Scientist: The target is a polymerase beta nucleotidyltransferase domain-containing protein from the Microgenomates group.

Target sequence: MSPHLQSEVTSITRQLISKYRPVKIILFGSGARNDPHANDLDFLIIKNDVPNRSLDRMRQVRSLVQKKAAADFLIMTEFELQERISLQDPFALQITQHGQLLYG

Starting minibinder: SRERRIREFVERGLREFERFLRRIVSDPELRRRARRAFRRAYEEGTLELSNLIFRMSRIFRDPGLRAPVIRFLFRFFRALDQLEDELDDD

Backbone model:
């Protein structure tokens, strides 16, 4: 991952911690694999007490975070993530097993 | 109306999704299942990012196919959020 993208990961993580106060932040996708050709950042944010709709969660995060790189945010509660892991959802398992824990 | 504009956006998104799938997925049955899952979520009122990610994960077991499909979904929902925000300004 380029120094620019690593700087963005650090910046976005700090902003989320101070402004959103999540339980966990996990980087996944090509950025988590330290791919030198990665162009996008993908974040899984674990936070309880969030709106029911994913779009409303995304809107909240976007309103709080300033960024220069393309970044996508998926926000789940602890219960939602645990439920998907218990169902052996390949996406949830891949993130928890191979994602980079940034916070929590 | 708000409902009509959202419907038109979703219908365009479905056509874009099908074109995207033809570029990266050679198996026509996987393409058909994915398109159906997307449309069904809309018709059932469950067009929601995490729901579609989980449905697509069951269809695309190959991580090499799953990843670009999920990236399409992030792009689609980001655009839908922008549309809804623009409509709410009125």

Every structure and binding outcome here is computed, not measured.

The first step is I70R. The binder's Ile70, in helix 4, rests against the target's Phe91. What does the mutation do to predicted binding?

Colleague: It weakens it, so the starting design remains the current lead. Arg70 keeps that contact, reaches the target's Phe28 and forms a salt bridge with its Asp42, but the binder's Arg66 loses a hydrogen bond to target Gln94. Placing a charge among aromatic rings may cost more than the bridge repays.

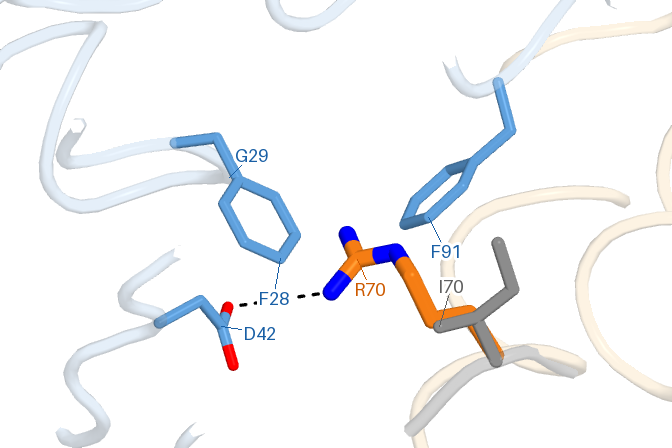
I70R, with the old side chain gray, the new one orange, and target residues including Phe28, Asp42 and Phe91 blue. Each close-up shows one of several predicted models, with close polar atoms joined by dashes; some don't hold up in repeat predictions, and the text doesn't count them.

Scientist: Leu49 in binder helix 3 touches the target's Met58 and Leu74, and Phe77 in helix 4 touches target Leu55. Is L49Y with F77W predicted to strengthen or weaken binding?

Colleague: To weaken it greatly, with no reliable binding arrangement. Both replacements are larger and may not fit, though either could be responsible.

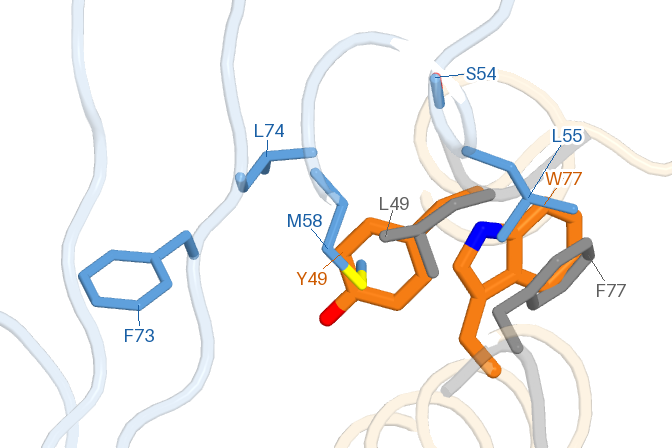
L49Y and F77W near target Leu55, Met58 and Leu74.

Scientist: Next come E48D, I53F, S57I and R66M. The binder's loop residue Glu48 hydrogen-bonds to target Ser54, Ile53 sits against target Leu74 and Phe91, Ser57 grazes the target's Asp89 to Phe91 stretch, and Arg66 bonds to target Gln94. Is this a predicted gain in affinity?

Colleague: No, a large loss, and the binder cannot be placed with confidence. Crowding near the target's Phe91 or removal of a hydrogen bond could explain it.

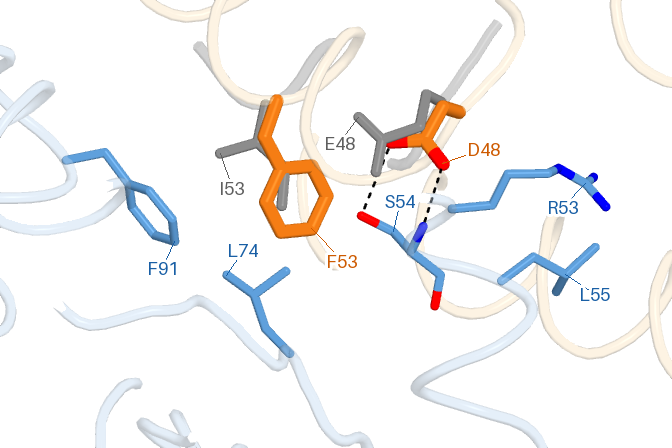
E48D and I53F with target Ser54, Leu74 and Phe91.

Scientist: The binder's Glu48 bonds to target Ser54, while Ser50 in helix 3 only brushes target Ser54 and Leu74. What do E48Q and S50Q do to modelled binding?

Colleague: They strengthen it greatly, and this becomes the current lead. Gln48 keeps the bond to the backbone of target Ser54. Gln50 bonds to that serine through its own backbone, hydrogen-bonds to the target's Arg57 and Glu80, and lies against its Met76. The binder's Ser57 also gains bonds to target Asp89 and the Phe91 backbone. Glutamine's longer reach at position 50 is a plausible reason, although the mutations came together.

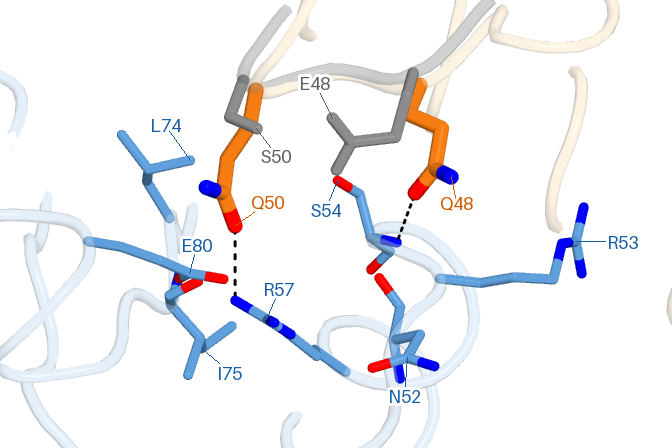
S50Q and E48Q with target Ser54, Arg57 and Glu80.

Scientist: In binder helix 4, Phe77 touches target Leu55, and Arg78 forms a salt bridge with target Asp72. Is F77M with R78Q expected to strengthen or weaken binding?

Colleague: To weaken it sharply, leaving no dependable model of the complex. Giving up an aromatic contact and a charge pair together may loosen this helix too much.

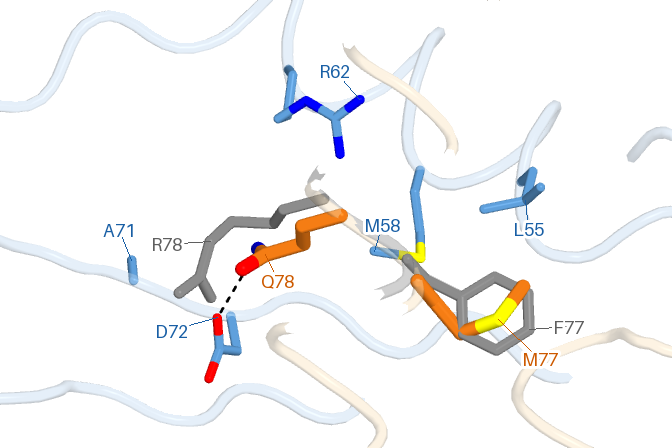
R78Q and F77M near target Leu55, Arg62 and Asp72.

Scientist: Farther along that helix, Asp81 forms salt bridges with the target's Arg59 and Arg62. Is D81L a gain-of-affinity mutation?

Colleague: Yes, predicted affinity improves, and it is carried forward. Leu81 nestles against the target's Met58 and Arg59, while the binder's Asp85 takes over from Asp88 in pairing with that arginine. Methionine and the carbon stem of arginine offer a greasy surface, which probably suits leucine despite the nearby charges.

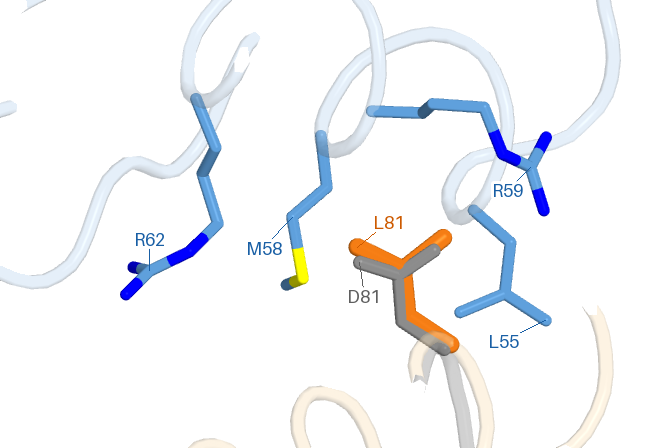
D81L among target Leu55, Met58, Arg59 and Arg62.

Scientist: Now Q48D, R78N, Q82D and D85I. The binder's Gln48 bonds to target Ser54, Arg78 pairs with target Asp72 but presses against target Arg62, Gln82 has no lasting contact, and Asp85 pairs with target Arg59. What do these do to predicted binding?

Colleague: They strengthen it, and all four join the current lead. Asp48 keeps the bonds to target Ser54, Asn78 hydrogen-bonds to target Arg62 and Asp72, Asp82 forms a salt bridge with that same Arg62, and Ile85 leans on target Arg59. Replacing a repelling positive neighbour of the target's Arg62 with complementary partners likely helps, but no single mutation can take the credit.

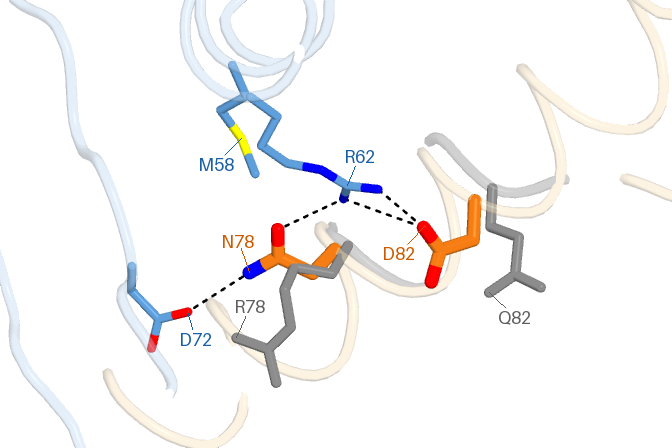
R78N and Q82D with target Met58, Arg62 and Asp72.

Scientist: The binder's Gln50 engages target Ser54, Arg57, Met76 and Glu80, and Asp88, late in helix 4, pairs with target Arg59. Is Q50N with D88L predicted to strengthen or weaken binding?

Colleague: Neither; it stays about the same, and the current lead stands. The shorter Asn50 bonds to the target's Ser54, Arg84 and Ile75 backbone, while Leu88 finds no stable partner. The new hydrogen bonds may offset those lost.

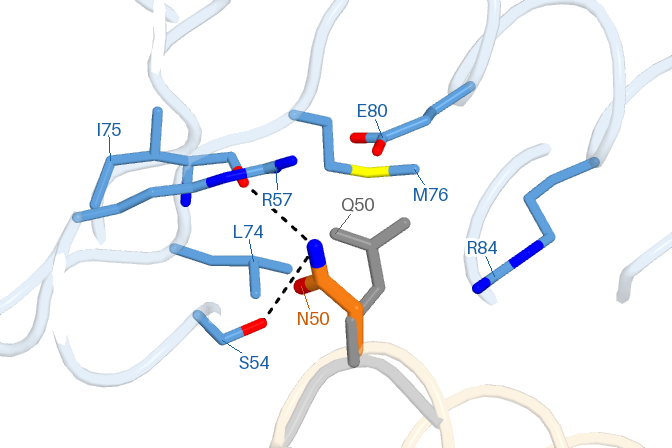
Q50N with target Ser54, Arg57, Ile75, Glu80 and Arg84.

Scientist: The binder's Leu49 now rests on target Leu74. Is L49V a gain-of-affinity mutation?

Colleague: No, computed affinity is essentially unchanged, and it is not kept. Val49 touches target Ser54 instead, and the binder's Asp48 trades a bond to that serine for one to the backbone of target Leu55. Local adjustments seem to accommodate a smaller hydrophobic residue.

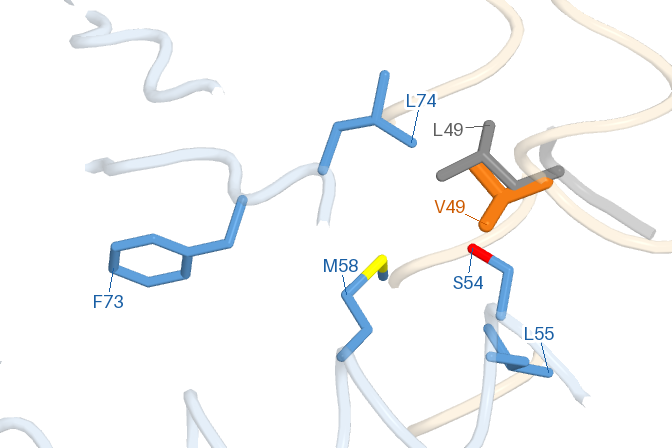
L49V near target Ser54, Leu55 and Leu74.

Scientist: Phe54 in binder helix 3 lies against the target's Arg84 and Asp89, and Ile85 against target Arg59. What do F54R and I85S do to modelled binding?

Colleague: They weaken it severely, and the binder shifts position. Arg54 sits near the equally positive target Arg84, Ser85 makes no consistent contact, and the binder's Gln50 loses target Arg57 and Met76. Charge repulsion and lost packing probably both contribute.

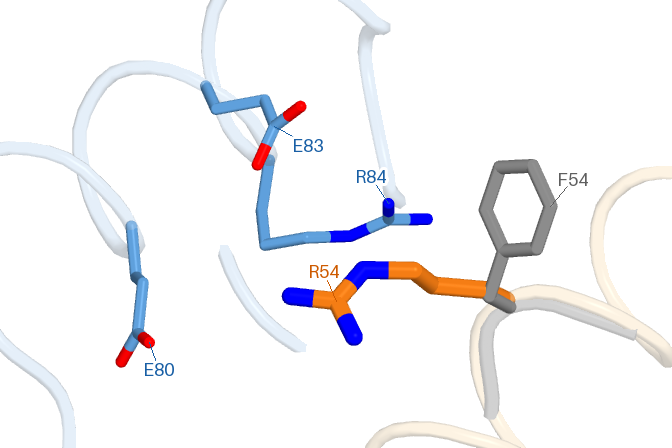
F54R near target Glu80, Glu83 and Arg84, with the old binder overlaid on the new pose.

Scientist: Phe74 in binder helix 4 contacts the target's Phe28, Asp72, Phe73 and Leu74, while Leu81 contacts target Met58, Arg59 and Arg62. Is F74R with L81K predicted to strengthen or weaken binding?

Colleague: To weaken it greatly; no trustworthy complex emerges. One positive charge would enter a largely hydrophobic patch and the other would face arginines, so both look unfavorable.

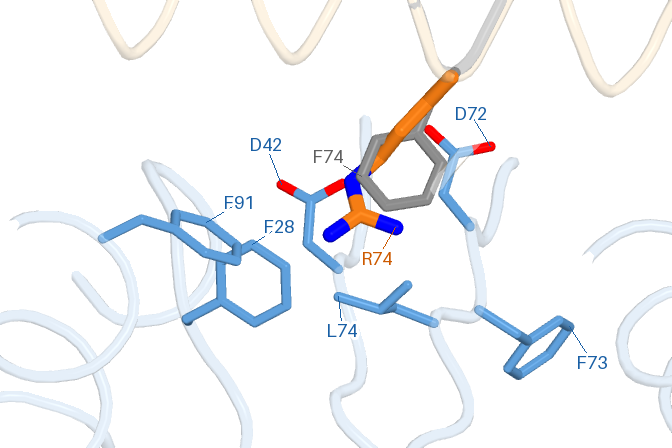
F74R overlaid on the earlier design's pose, with target Phe28, Asp72, Phe73 and Leu74.

Scientist: Glu84 in binder helix 4 forms a salt bridge with target Arg53. Does E84D gain affinity?

Colleague: No, predicted affinity holds about level, so Glu84 stays. Asp84 pairs with target Arg59 instead and touches target Leu55, while the binder's Phe77 moves from that leucine to target Met58. One salt bridge apparently substitutes for another.

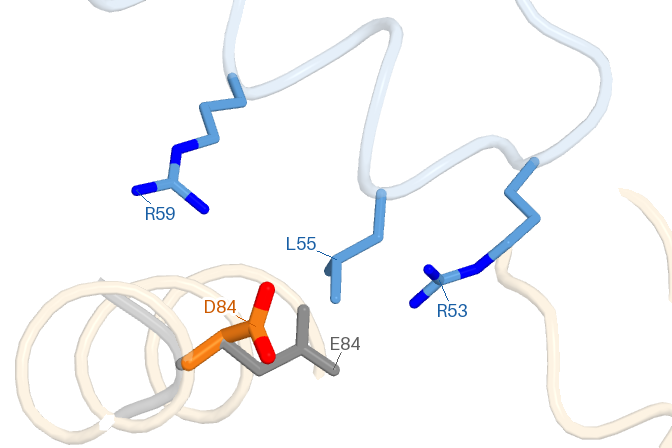
E84D with target Arg53, Leu55 and Arg59.

Scientist: Arg66 in binder helix 4 touches target Pro90 and bonds to target Gln94, and Phe74 covers the patch around target Phe28. What do R66K and F74L do to predicted binding?

Colleague: They weaken it. Lys66 keeps only the hydrogen bond, and the new leucine touches only target Asp72. The binder's Gln50 and Ser57 also lose hydrogen bonds. Leucine probably fills the patch less well than a ring, though R66K may share the blame.

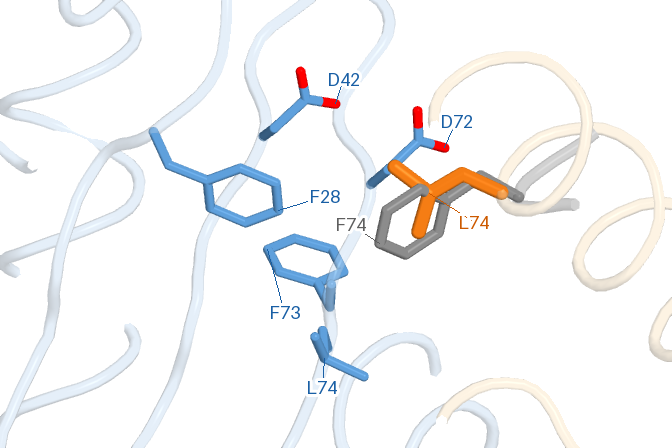
F74L with target Phe28, Asp72, Phe73 and Leu74.

Scientist: Next are P63A, R66K, D82L and E84R, all in binder helix 4. Pro63 skims target Gln94, Arg66 engages target Pro90 and Gln94, and Asp82 and Glu84 pair with target Arg62 and Arg53 respectively. Is a gain in affinity expected?

Colleague: No, a steep drop, with the binder's placement uncertain. Removing two acids and adding a positive charge opposite the target's arginines is a likely cause.

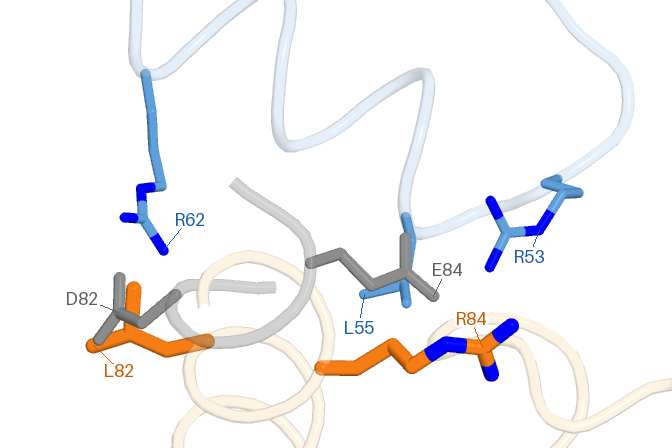
D82L and E84R overlaid on the earlier design's pose, with target Arg53, Leu55 and Arg62.

Scientist: The binder's Asp48 bonds to target Ser54, and Ser57 to target Asp89 and the Phe91 backbone. Its Glu84 pairs with target Arg53, and Ile85 touches target Arg59. What do D48T, S57V, E84D and I85D do to computed binding?

Colleague: They weaken it. Thr48 merely touches target Ser54, Val57 rests on target Pro90 and Phe91, and both new aspartates pair with target Arg59. E84D alone was neutral, so the hydrogen bonds lost at binder positions 48 and 57 are likelier culprits.

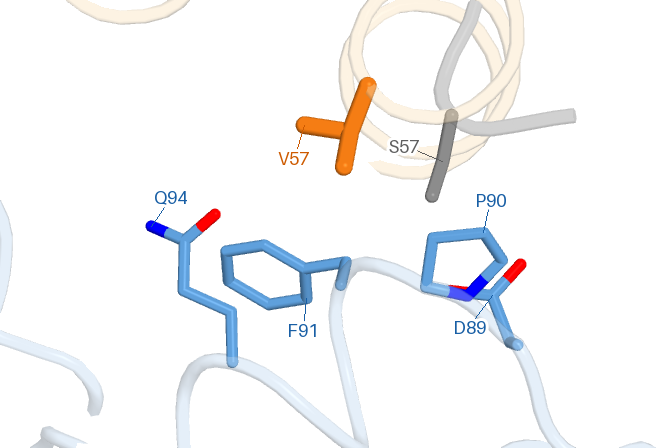
S57V with target Asp89, Pro90 and Phe91.

Scientist: The binder's Phe77 sits against target Leu55. Is F77K predicted to strengthen or weaken binding?

Colleague: Predicted to weaken it. Lys77 touches the target's Ser54, Leu55 and Met58 and hydrogen-bonds to the serine. However, the binder's Asp48 and Gln50 each lose a bond to that serine, and Leu49 leaves target Leu74. Lysine may disrupt its neighbours while partly burying a charge.

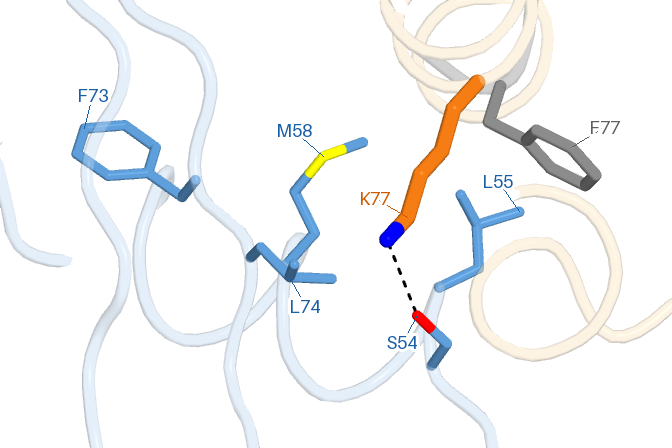
F77K with target Ser54, Leu55 and Met58.

Scientist: Now L49W, I70F, L81F and D88Q. The binder's Leu49 touches target Leu74, Ile70 touches target Phe91, Leu81 meets target Met58, Arg59 and Arg62, and Asp88 pairs with target Arg59. Does this combination gain affinity?

Colleague: No, predicted affinity falls heavily, and no convincing bound structure appears. Three bulkier aromatics may overfill the interface, and a salt bridge is given up too.

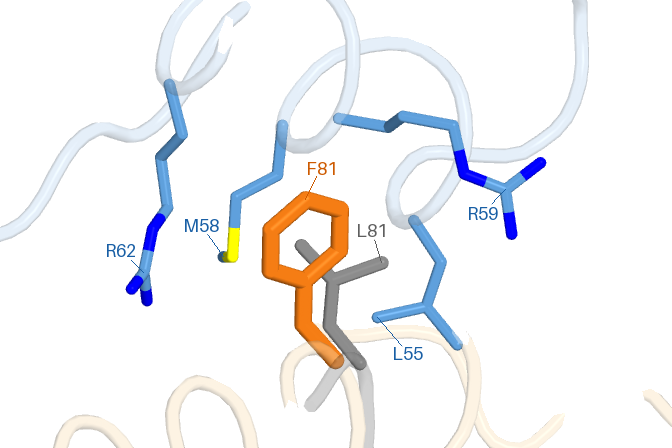
L81F near target Met58, Arg59 and Arg62.

Scientist: Neither Arg40 in binder helix 2 nor Pro68 in helix 4 stays in contact with the target. What do R40E and P68A do to binding?

Colleague: Nothing notable; predicted binding holds steady, and they are not kept. The replacements make no lasting contact either, which probably explains it.

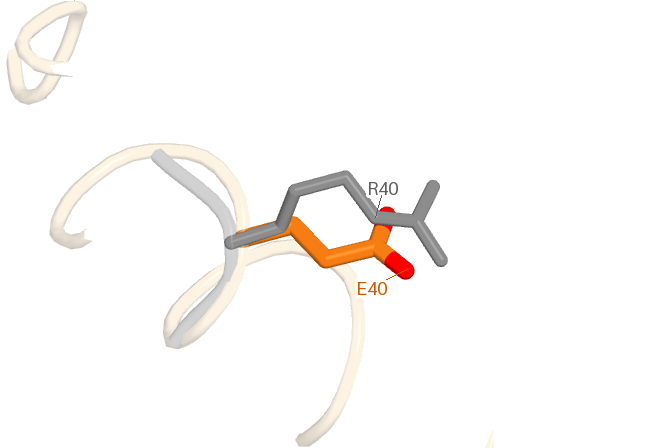
R40E, with no target residue near enough to draw.

Scientist: Consider Q50E, R66F, R71K and L81E. The binder's Gln50 bonds to target Ser54, Arg57 and Glu80, and Arg66 to target Gln94. In helix 4, Arg71 bridges target Asp40, Asp42 and Asp72, and Leu81 touches target Met58, Arg59 and Arg62. Is the variant predicted to strengthen or weaken binding?

Colleague: To weaken it. Glu50 pairs with target Arg57 but approaches the negative target Glu80. Phe66 trades its hydrogen bond for contact with target Phe91, and Lys71 bridges only target Asp40. Glu81 touches the target's Leu55, Arg59 and Arg62 without forming a salt bridge. Poorer charge matching across these sites may add up.

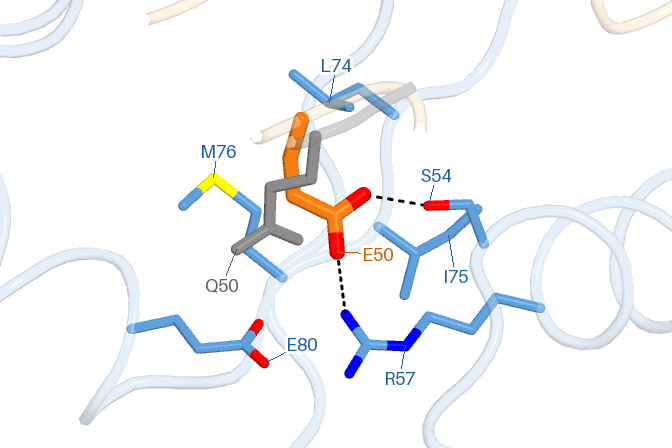
Q50E with target Ser54, Arg57, Met76 and Glu80.

Scientist: Which design is best overall?

Colleague: The one from the seventh step, predicted to bind far better than the start. Its net mutations are E48D, S50Q, R78N, D81L, Q82D and D85I.

Final sequence: SRERRIREFVERGLREFERFLRRIVSDPELRRRARRAFRRAYEEGTLDLQNLIFRMSRIFRDPGLRAPVIRFLFRFFNALLDLEIELDDD

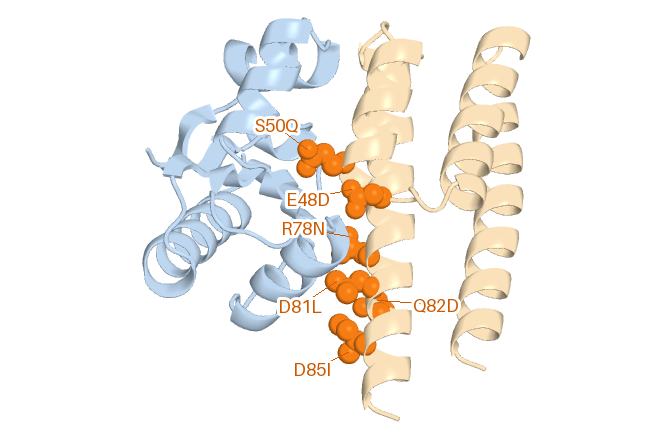
The final complex, with the target pale blue, the binder pale orange, and side chains that differ from the start as orange spheres.

Scientist: So what does this target want from a binder?

Colleague: The predictions favor a closely fitted hydrophobic centre: phenylalanines at binder positions 54, 74 and 77, with moderate aliphatic side chains at 49, 53, 70 and 81. Single mutations support Ile70 over arginine, Phe77 over lysine and Leu81 over aspartate, and suggest that 49 tolerates valine. Most other preferences are inferred from combined mutations.

Around that centre, they favor hydrogen-bonding residues: aspartate or glutamine at 48 for target Ser54, a neutral amide at 50, serine at 57 for target Asp89 and the Phe91 backbone, and asparagine at 78 between target Arg62 and Asp72. They also favor binder Arg66 toward target Gln94, Arg71 toward the target's aspartates, and acids at 82 and 84 toward its arginines.

They disfavor charges in the hydrophobic centre, several enlarged side chains at once, and positive residues facing the target's arginines. An added contact can still come with weaker predicted binding when neighbouring ones are lost.